Scientist: The target is coenzyme PQQ synthesis protein D (PqqD) from Dermacoccaceae.

Target sequence: MADLVIGERVGWVCTDDTLYVAKLPDGPLMAMNETAAAIWGACQAGTSREGLIRDLAAHYDMPPSELAPEVDRFVVELLAVGILRER

Starting binder: SDELKEILRELRALIRKLYGSFGLSLVVAFPLDEDDDDDDDEDLRRMKRNARRIYRFLLRAANGEDEDDEDEDYYFGVNYN

Here is the predicted structure of the unmutated complex.
């Protein structure tokens, strides 16, 4: 129900296979693999958890139920540090 | 810039060396000030230094210091309010 969007004052550098994201000015820098970067990219446009899970499941040809716990854990972690926020 | 490209490349290599593959949702967190050395590893120290350099770059960009760093090998940005 809530949309996930990028948090306030978040900086990022994206290469072709790695994303570096930081909550500024005093948060951590986080390095993210290609899968995590895709999740973050979808959140730039705004998405729901359900939409994110379905999109990723289709992309990786996986059942949504197998992917959902890992996506939820990732989202909870990024919400805690402020790199994502719920709108 | 060529300097930032080298930092990014070196950091990626160090992360892969020290942690292997990231996995599906793995992230590596680099606290800004948590640098009490276990008196340990050159690789870990270099990794933390490179992470701080990237962080500083992003902080300067967020503060409106124009890092006009045009390069086709990476993108960067800051999400303001």
């Amino acid at each position: 129900m809530a949309d996930l969007v990028i948090g306030e004052r978040v900086g990022w550098v994206c290469t072709d296979d790695t994303l570096y994201v930081a909550k500024l000015p005093d948060g951590p820098l986080m390095a993210m693999n290609e899968t995590a970067a895709a999740i973050w990219g979808a959140c730039q446009a705004g998405t729901s958890r359900e939409g994110l899970i379905r999109d990723l499941a289709a992309h990786y040809d996986m059942p949504p139920s197998e992917l959902a716990p890992e996506v939820d854990r990732f989202v909870v972690e990024l919400l805690a540090v402020g790199i994502l926020r719920e709108r | 810039s060529d300097e930032l490209k080298e930092i990014l490349r070196e950091l990626r290599a160090l992360i892969r060396k020290l942690y292997g593959s990231f996995g599906l949702s793995l992230v590596v967190a680099f606290p800004l000030d948590e640098d009490d050395d276990d008196d340990d590893d050159e690789d870990l120290r270099r990794m933390k230094r490179n992470a701080r350099r990237i962080y500083r770059f992003l902080l300067r960009a967020a503060n409106g210091e124009d890092e006009d760093d045009e390069d086709e090998d990476y993108y960067f940005g800051v999400n303001y309010n």

Colleague: Every structure and change in binding here is a computed prediction, not a measurement.

Scientist: The first design makes L11R and F30I. Binder L11 rests against target Y20, and F30 against target L29. What happens?

Colleague: It is predicted to bind more weakly, so the parent stays. I30 keeps its backbone bond to L29 and adds target Y20 and A31, but R11 leaves Y20. A charge probably suits that aromatic contact poorly.

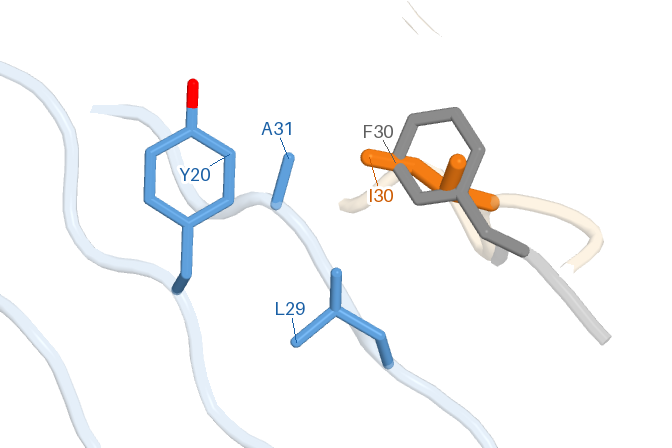
F30I beside target Y20, L29 and A31, with the old side chain gray, the new orange and the target blue. Dashes in these pictures mark polar contacts in a single prediction; the text goes by what most predictions agree on, which may be fewer bonds.

Scientist: And S21N with L24G? In the binder's loop, S21 has no steady partner, while L24 touches target T35 and E70.

Colleague: Predicted binding is tighter, making this the parent. N21 stays free and G24 only grazes E70, but the backbone bond to target N33 passes from binder G23 to S25. Glycine may let the loop settle differently.

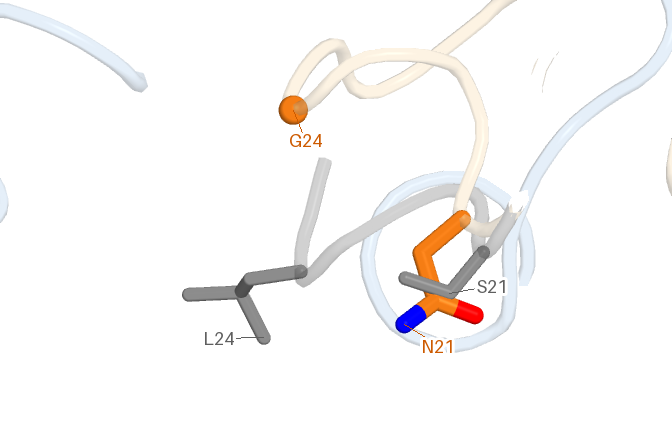
L24G and S21N, with the old binder laid onto the new pose.

Scientist: What about L11M and F22L? L11 meets target Y20, and F22 covers target A31, M32 and N33.

Colleague: The design is predicted to bind about as tightly, and neither mutation is kept. M11 holds Y20, and L22 retains M32 and N33, so these hydrophobic replacements seem adequate.

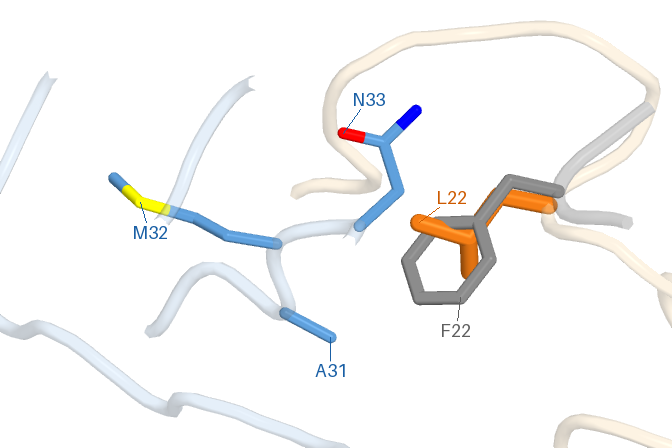
F22L beside target A31, M32 and N33.

Scientist: Suppose L11Y changes that Y20 contact, alongside A62Q, where alanine skims target R9 and L24?

Colleague: Binding is predicted to be far weaker. Y11 touches target Y20 and L29, and Q62 meets target L24, but binder F30 stops packing against L29. The tyrosine may crowd its neighbors.

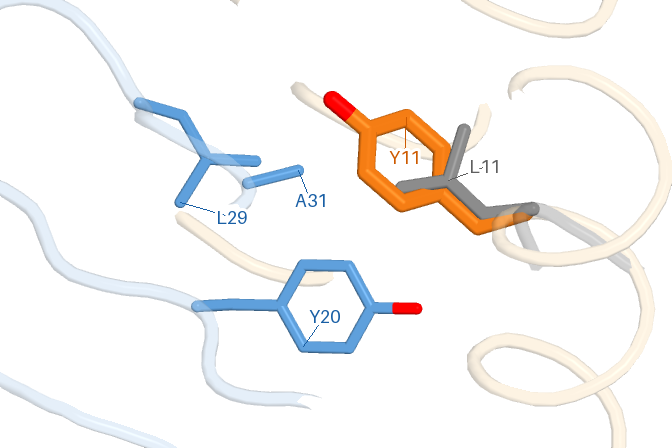
L11Y with target Y20, L29 and A31.

Scientist: Next come G24K and S25L. G24 grazes target E70, and S25 has that backbone bond to N33.

Colleague: This one is predicted to bind more weakly. K24 forms a salt bridge with target E66, and L25 reaches target T35, I39, E70 and V71. However, binder R12 and R16 lose bonds to target Y20 and D17, respectively, which may outweigh those gains.

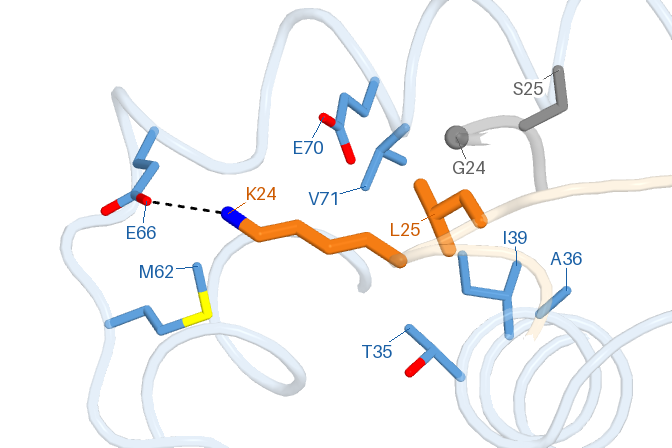
S25L and G24K near target T35, I39, E66 and E70, with the old binder overlaid on the new pose.

Scientist: How about A62T with N79K? A62 skims the target, while N79 hydrogen-bonds to the backbone of target I6 and G7.

Colleague: The prediction is weaker binding. T62 remains peripheral. K79 keeps the backbone pairing with target R9 and V10 but loses the I6 and G7 bonds, which probably need asparagine's short amide.

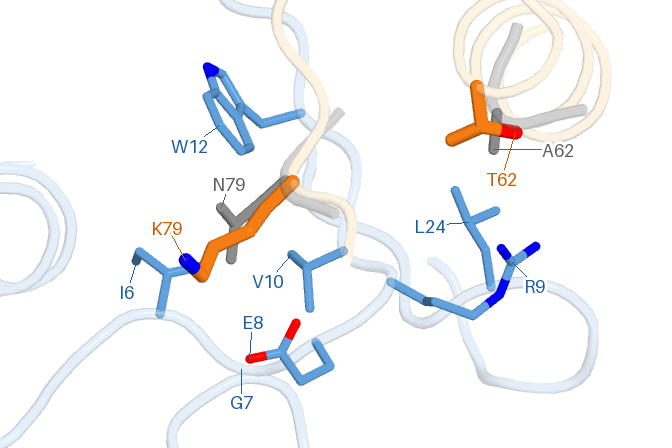
N79K and A62T with target I6, G7, R9, V10 and L24.

Scientist: And L8V with R16K? L8 lies against target V13, T15 and Y20, and R16 forms a salt bridge with target D17.

Colleague: Together they weaken predicted binding. V8 no longer reaches V13, and K16 has no steady partner. Both replacements are shorter, so lost reach could explain it.

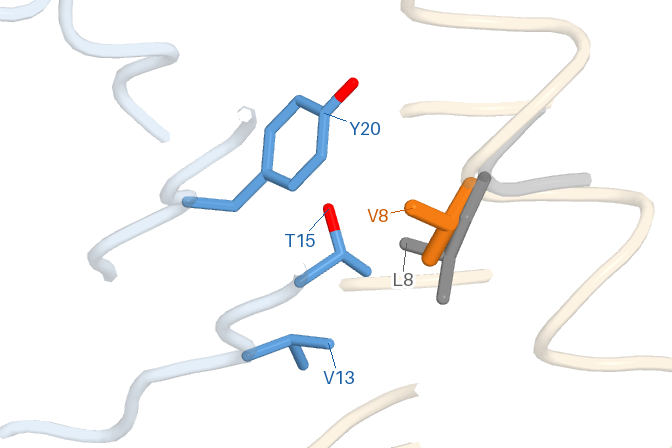
L8V beside target V13, T15 and Y20.

Scientist: F22L returns at target A31 to N33, now with G77Y. G77 pairs with the backbone of target W12.

Colleague: The design is expected to bind more weakly. Y77 keeps the pairing and leans on W12, but binder N79 loses its bond to target I6. Since F22L was tolerated earlier, tyrosine's bulk is the likelier cause.

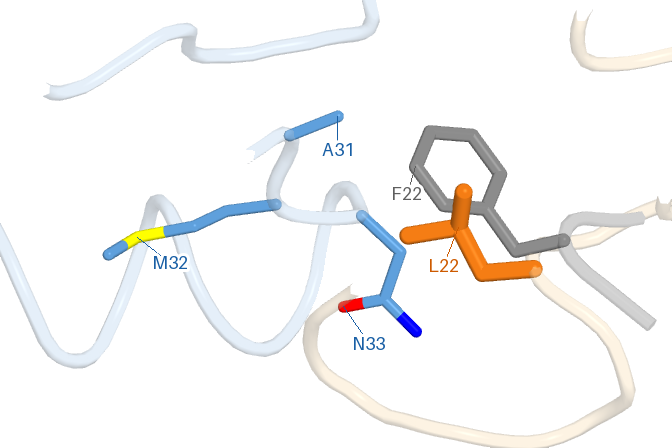
F22L next to target A31, M32 and N33.

Scientist: What if F22L comes with L26V? L26 pairs with the backbone of target N33 and touches target T35 and F74.

Colleague: Modelled binding is weaker than the parent's. V26 gives up those contacts, and L22 retains only N33. A shorter, beta-branched residue may seat this loop poorly.

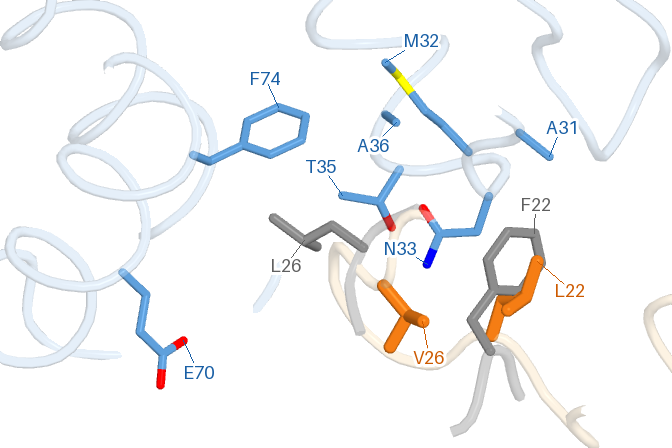
L26V and F22L among target M32, N33, T35 and F74.

Scientist: Then K5L and G23N, where neither original residue has a steady target contact?

Colleague: This design is predicted to bind more tightly and becomes the parent. L5 just brushes target T15, and N23 stays free. Elsewhere, binder V27, I54 and Y74 gain target M30, Y20 and T15, respectively. The mutated residues' own contacts don't explain the improvement.

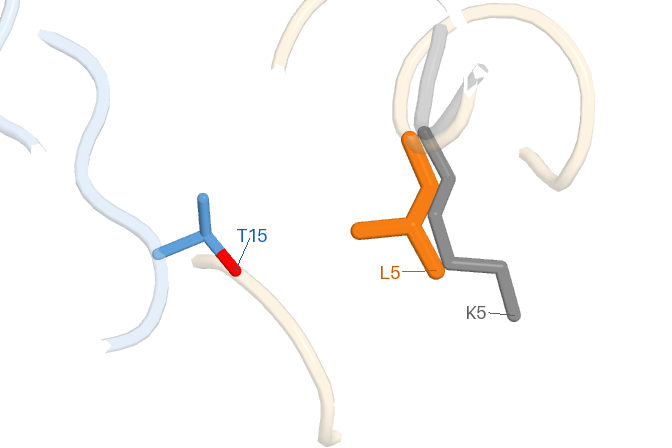
K5L near target T15.

Scientist: What of L58F and V78I? L58 sits against target G11, W12, V13 and L24, while V78 skims target V10 to W12.

Colleague: Predicted binding weakens. I78 stays marginal, while F58 adds target Y20, V21, A22 and L29. The ring may overfill a space that leucine already fits, so touching more residues need not help.

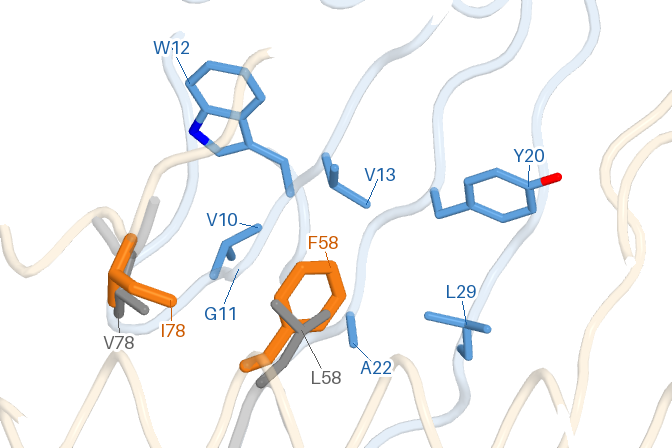
L58F and V78I with target G11, W12, V13, Y20 and L29.

Scientist: And R9K with L11F? Binder R9 grazes target D16, and L11 still meets target Y20.

Colleague: It is predicted to bind more weakly. K9 has no steady contact, and F11 adds target L29, but binder L8 and R12 lose their backbone bonds to Y20. A ring at position 11 plausibly disturbs the fit around that tyrosine.

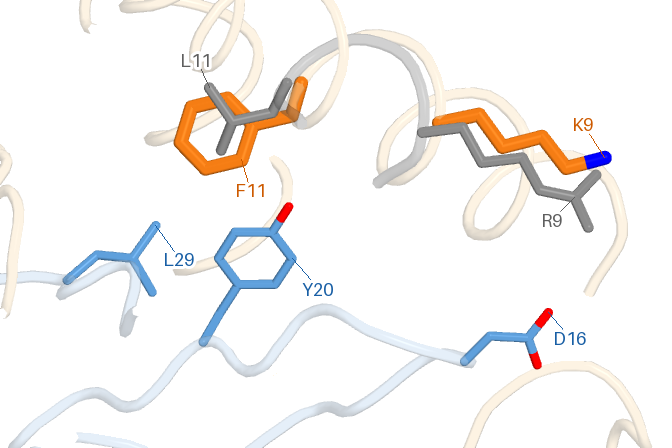
L11F and R9K beside target D16, Y20 and L29.

Scientist: Now L32M and Y75D. L32 lightly touches target P25 and G27, and Y75 lies against target C14, pairing with its backbone.

Colleague: Tighter binding is predicted, so both mutations carry forward. D75 keeps the pairing and now contacts target W12, while binder M32 remains marginal. The ring at 75 seems dispensable, though the contacts don't reveal which mutation helps.

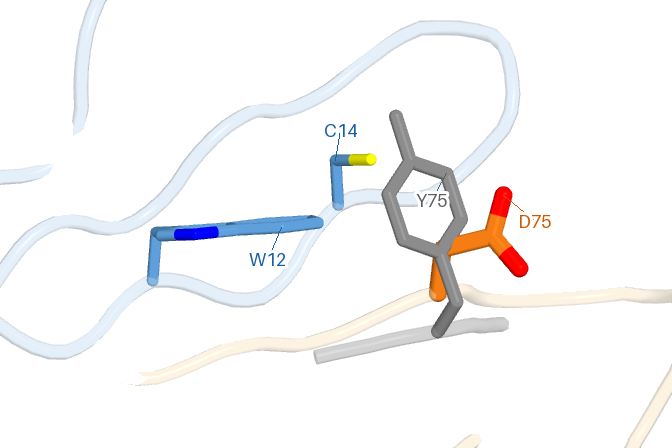
Y75D with target W12 and C14.

Scientist: How do V28G and N79V fare? V28 pairs with the backbone of target A31, and N79 bonds to target I6 and G7.

Colleague: They give weaker predicted binding. Both positions keep their strand pairing, but V79, like lysine earlier, loses the I6 and G7 bonds. Glycine may also loosen the binder's first strand.

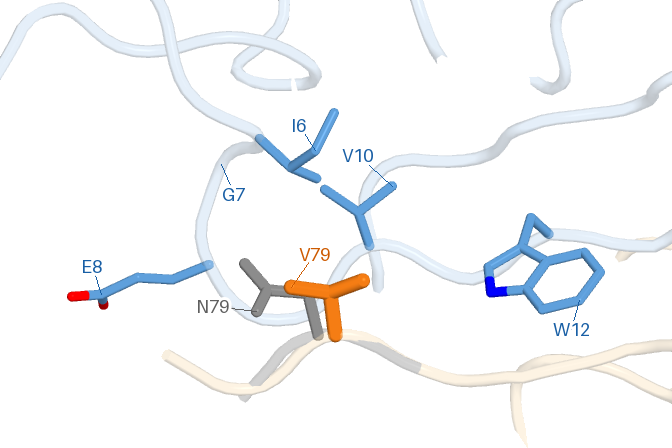
N79V near target I6, G7 and V10.

Scientist: What about L11Q, at the contact with target Y20, plus M32F, where the binder's methionine brushes target G27 and L29?

Colleague: That design is predicted to bind far more weakly. Q11 still touches Y20, and F32 settles against target P28 and L29. Burying a polar amide may be costly, though F32 could share the blame.

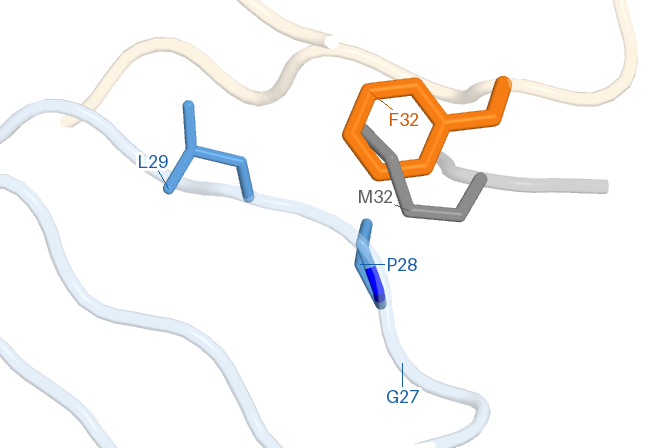
M32F beside target G27, P28 and L29.

Scientist: And Y55F with N81E? Y55 lies along target A22 to P28, hydrogen-bonding to the backbone there, and N81 has a backbone bond to target R85.

Colleague: Predicted binding is essentially unchanged, so the parent stays. F55 loses the hydrogen bonds but keeps most of the packing, and E81 only grazes target E8. The ring probably matters more than its hydroxyl.

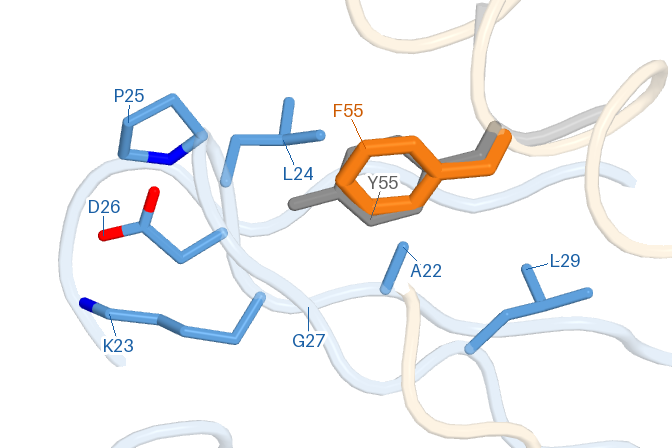
Y55F with target A22, L24, P25, D26 and G27.

Scientist: Which design is best overall?

Colleague: The one carrying K5L, S21N, G23N, L24G, L32M and Y75D. It is predicted to bind far more tightly than the start, with a confidently modelled interface.

Its sequence: SDELLEILRELRALIRKLYGNFNGSLVVAFPMDEDDDDDDDEDLRRMKRNARRIYRFLLRAANGEDEDDEDEDYDFGVNYN

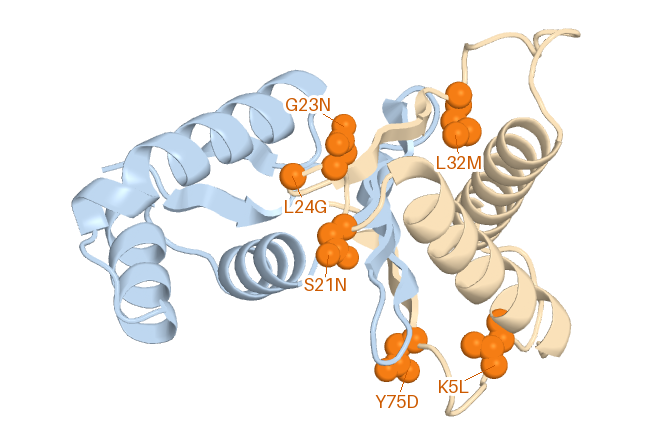
The final complex, with the target pale blue, the binder pale orange and side chains that differ from the start as orange spheres.

Scientist: So what does this target want from a binder?

Colleague: The predictions favor backbone pairing along two target edges: binder L26, V28 and F30 with target N33, A31 and L29, and binder D75, G77 and N79 with target C14, W12, V10 and R9. Helix residues L8, L11, I54 and L58 cover the hydrophobic surface around target V13 and Y20, while binder R12 forms a salt bridge with target D17.

Because the mutations come in pairs, individual preferences are inferences. In the binder, they point to leucine at 8, 26 and 58, leucine or methionine at 11, a hydrophobic residue at 22, an aromatic ring at 55, glycine at 24 and 77, and asparagine at 79. They argue against aromatic, polar or charged residues at 11, shortening the leucines at 8 and 26, and adding bulk at 58 or 77.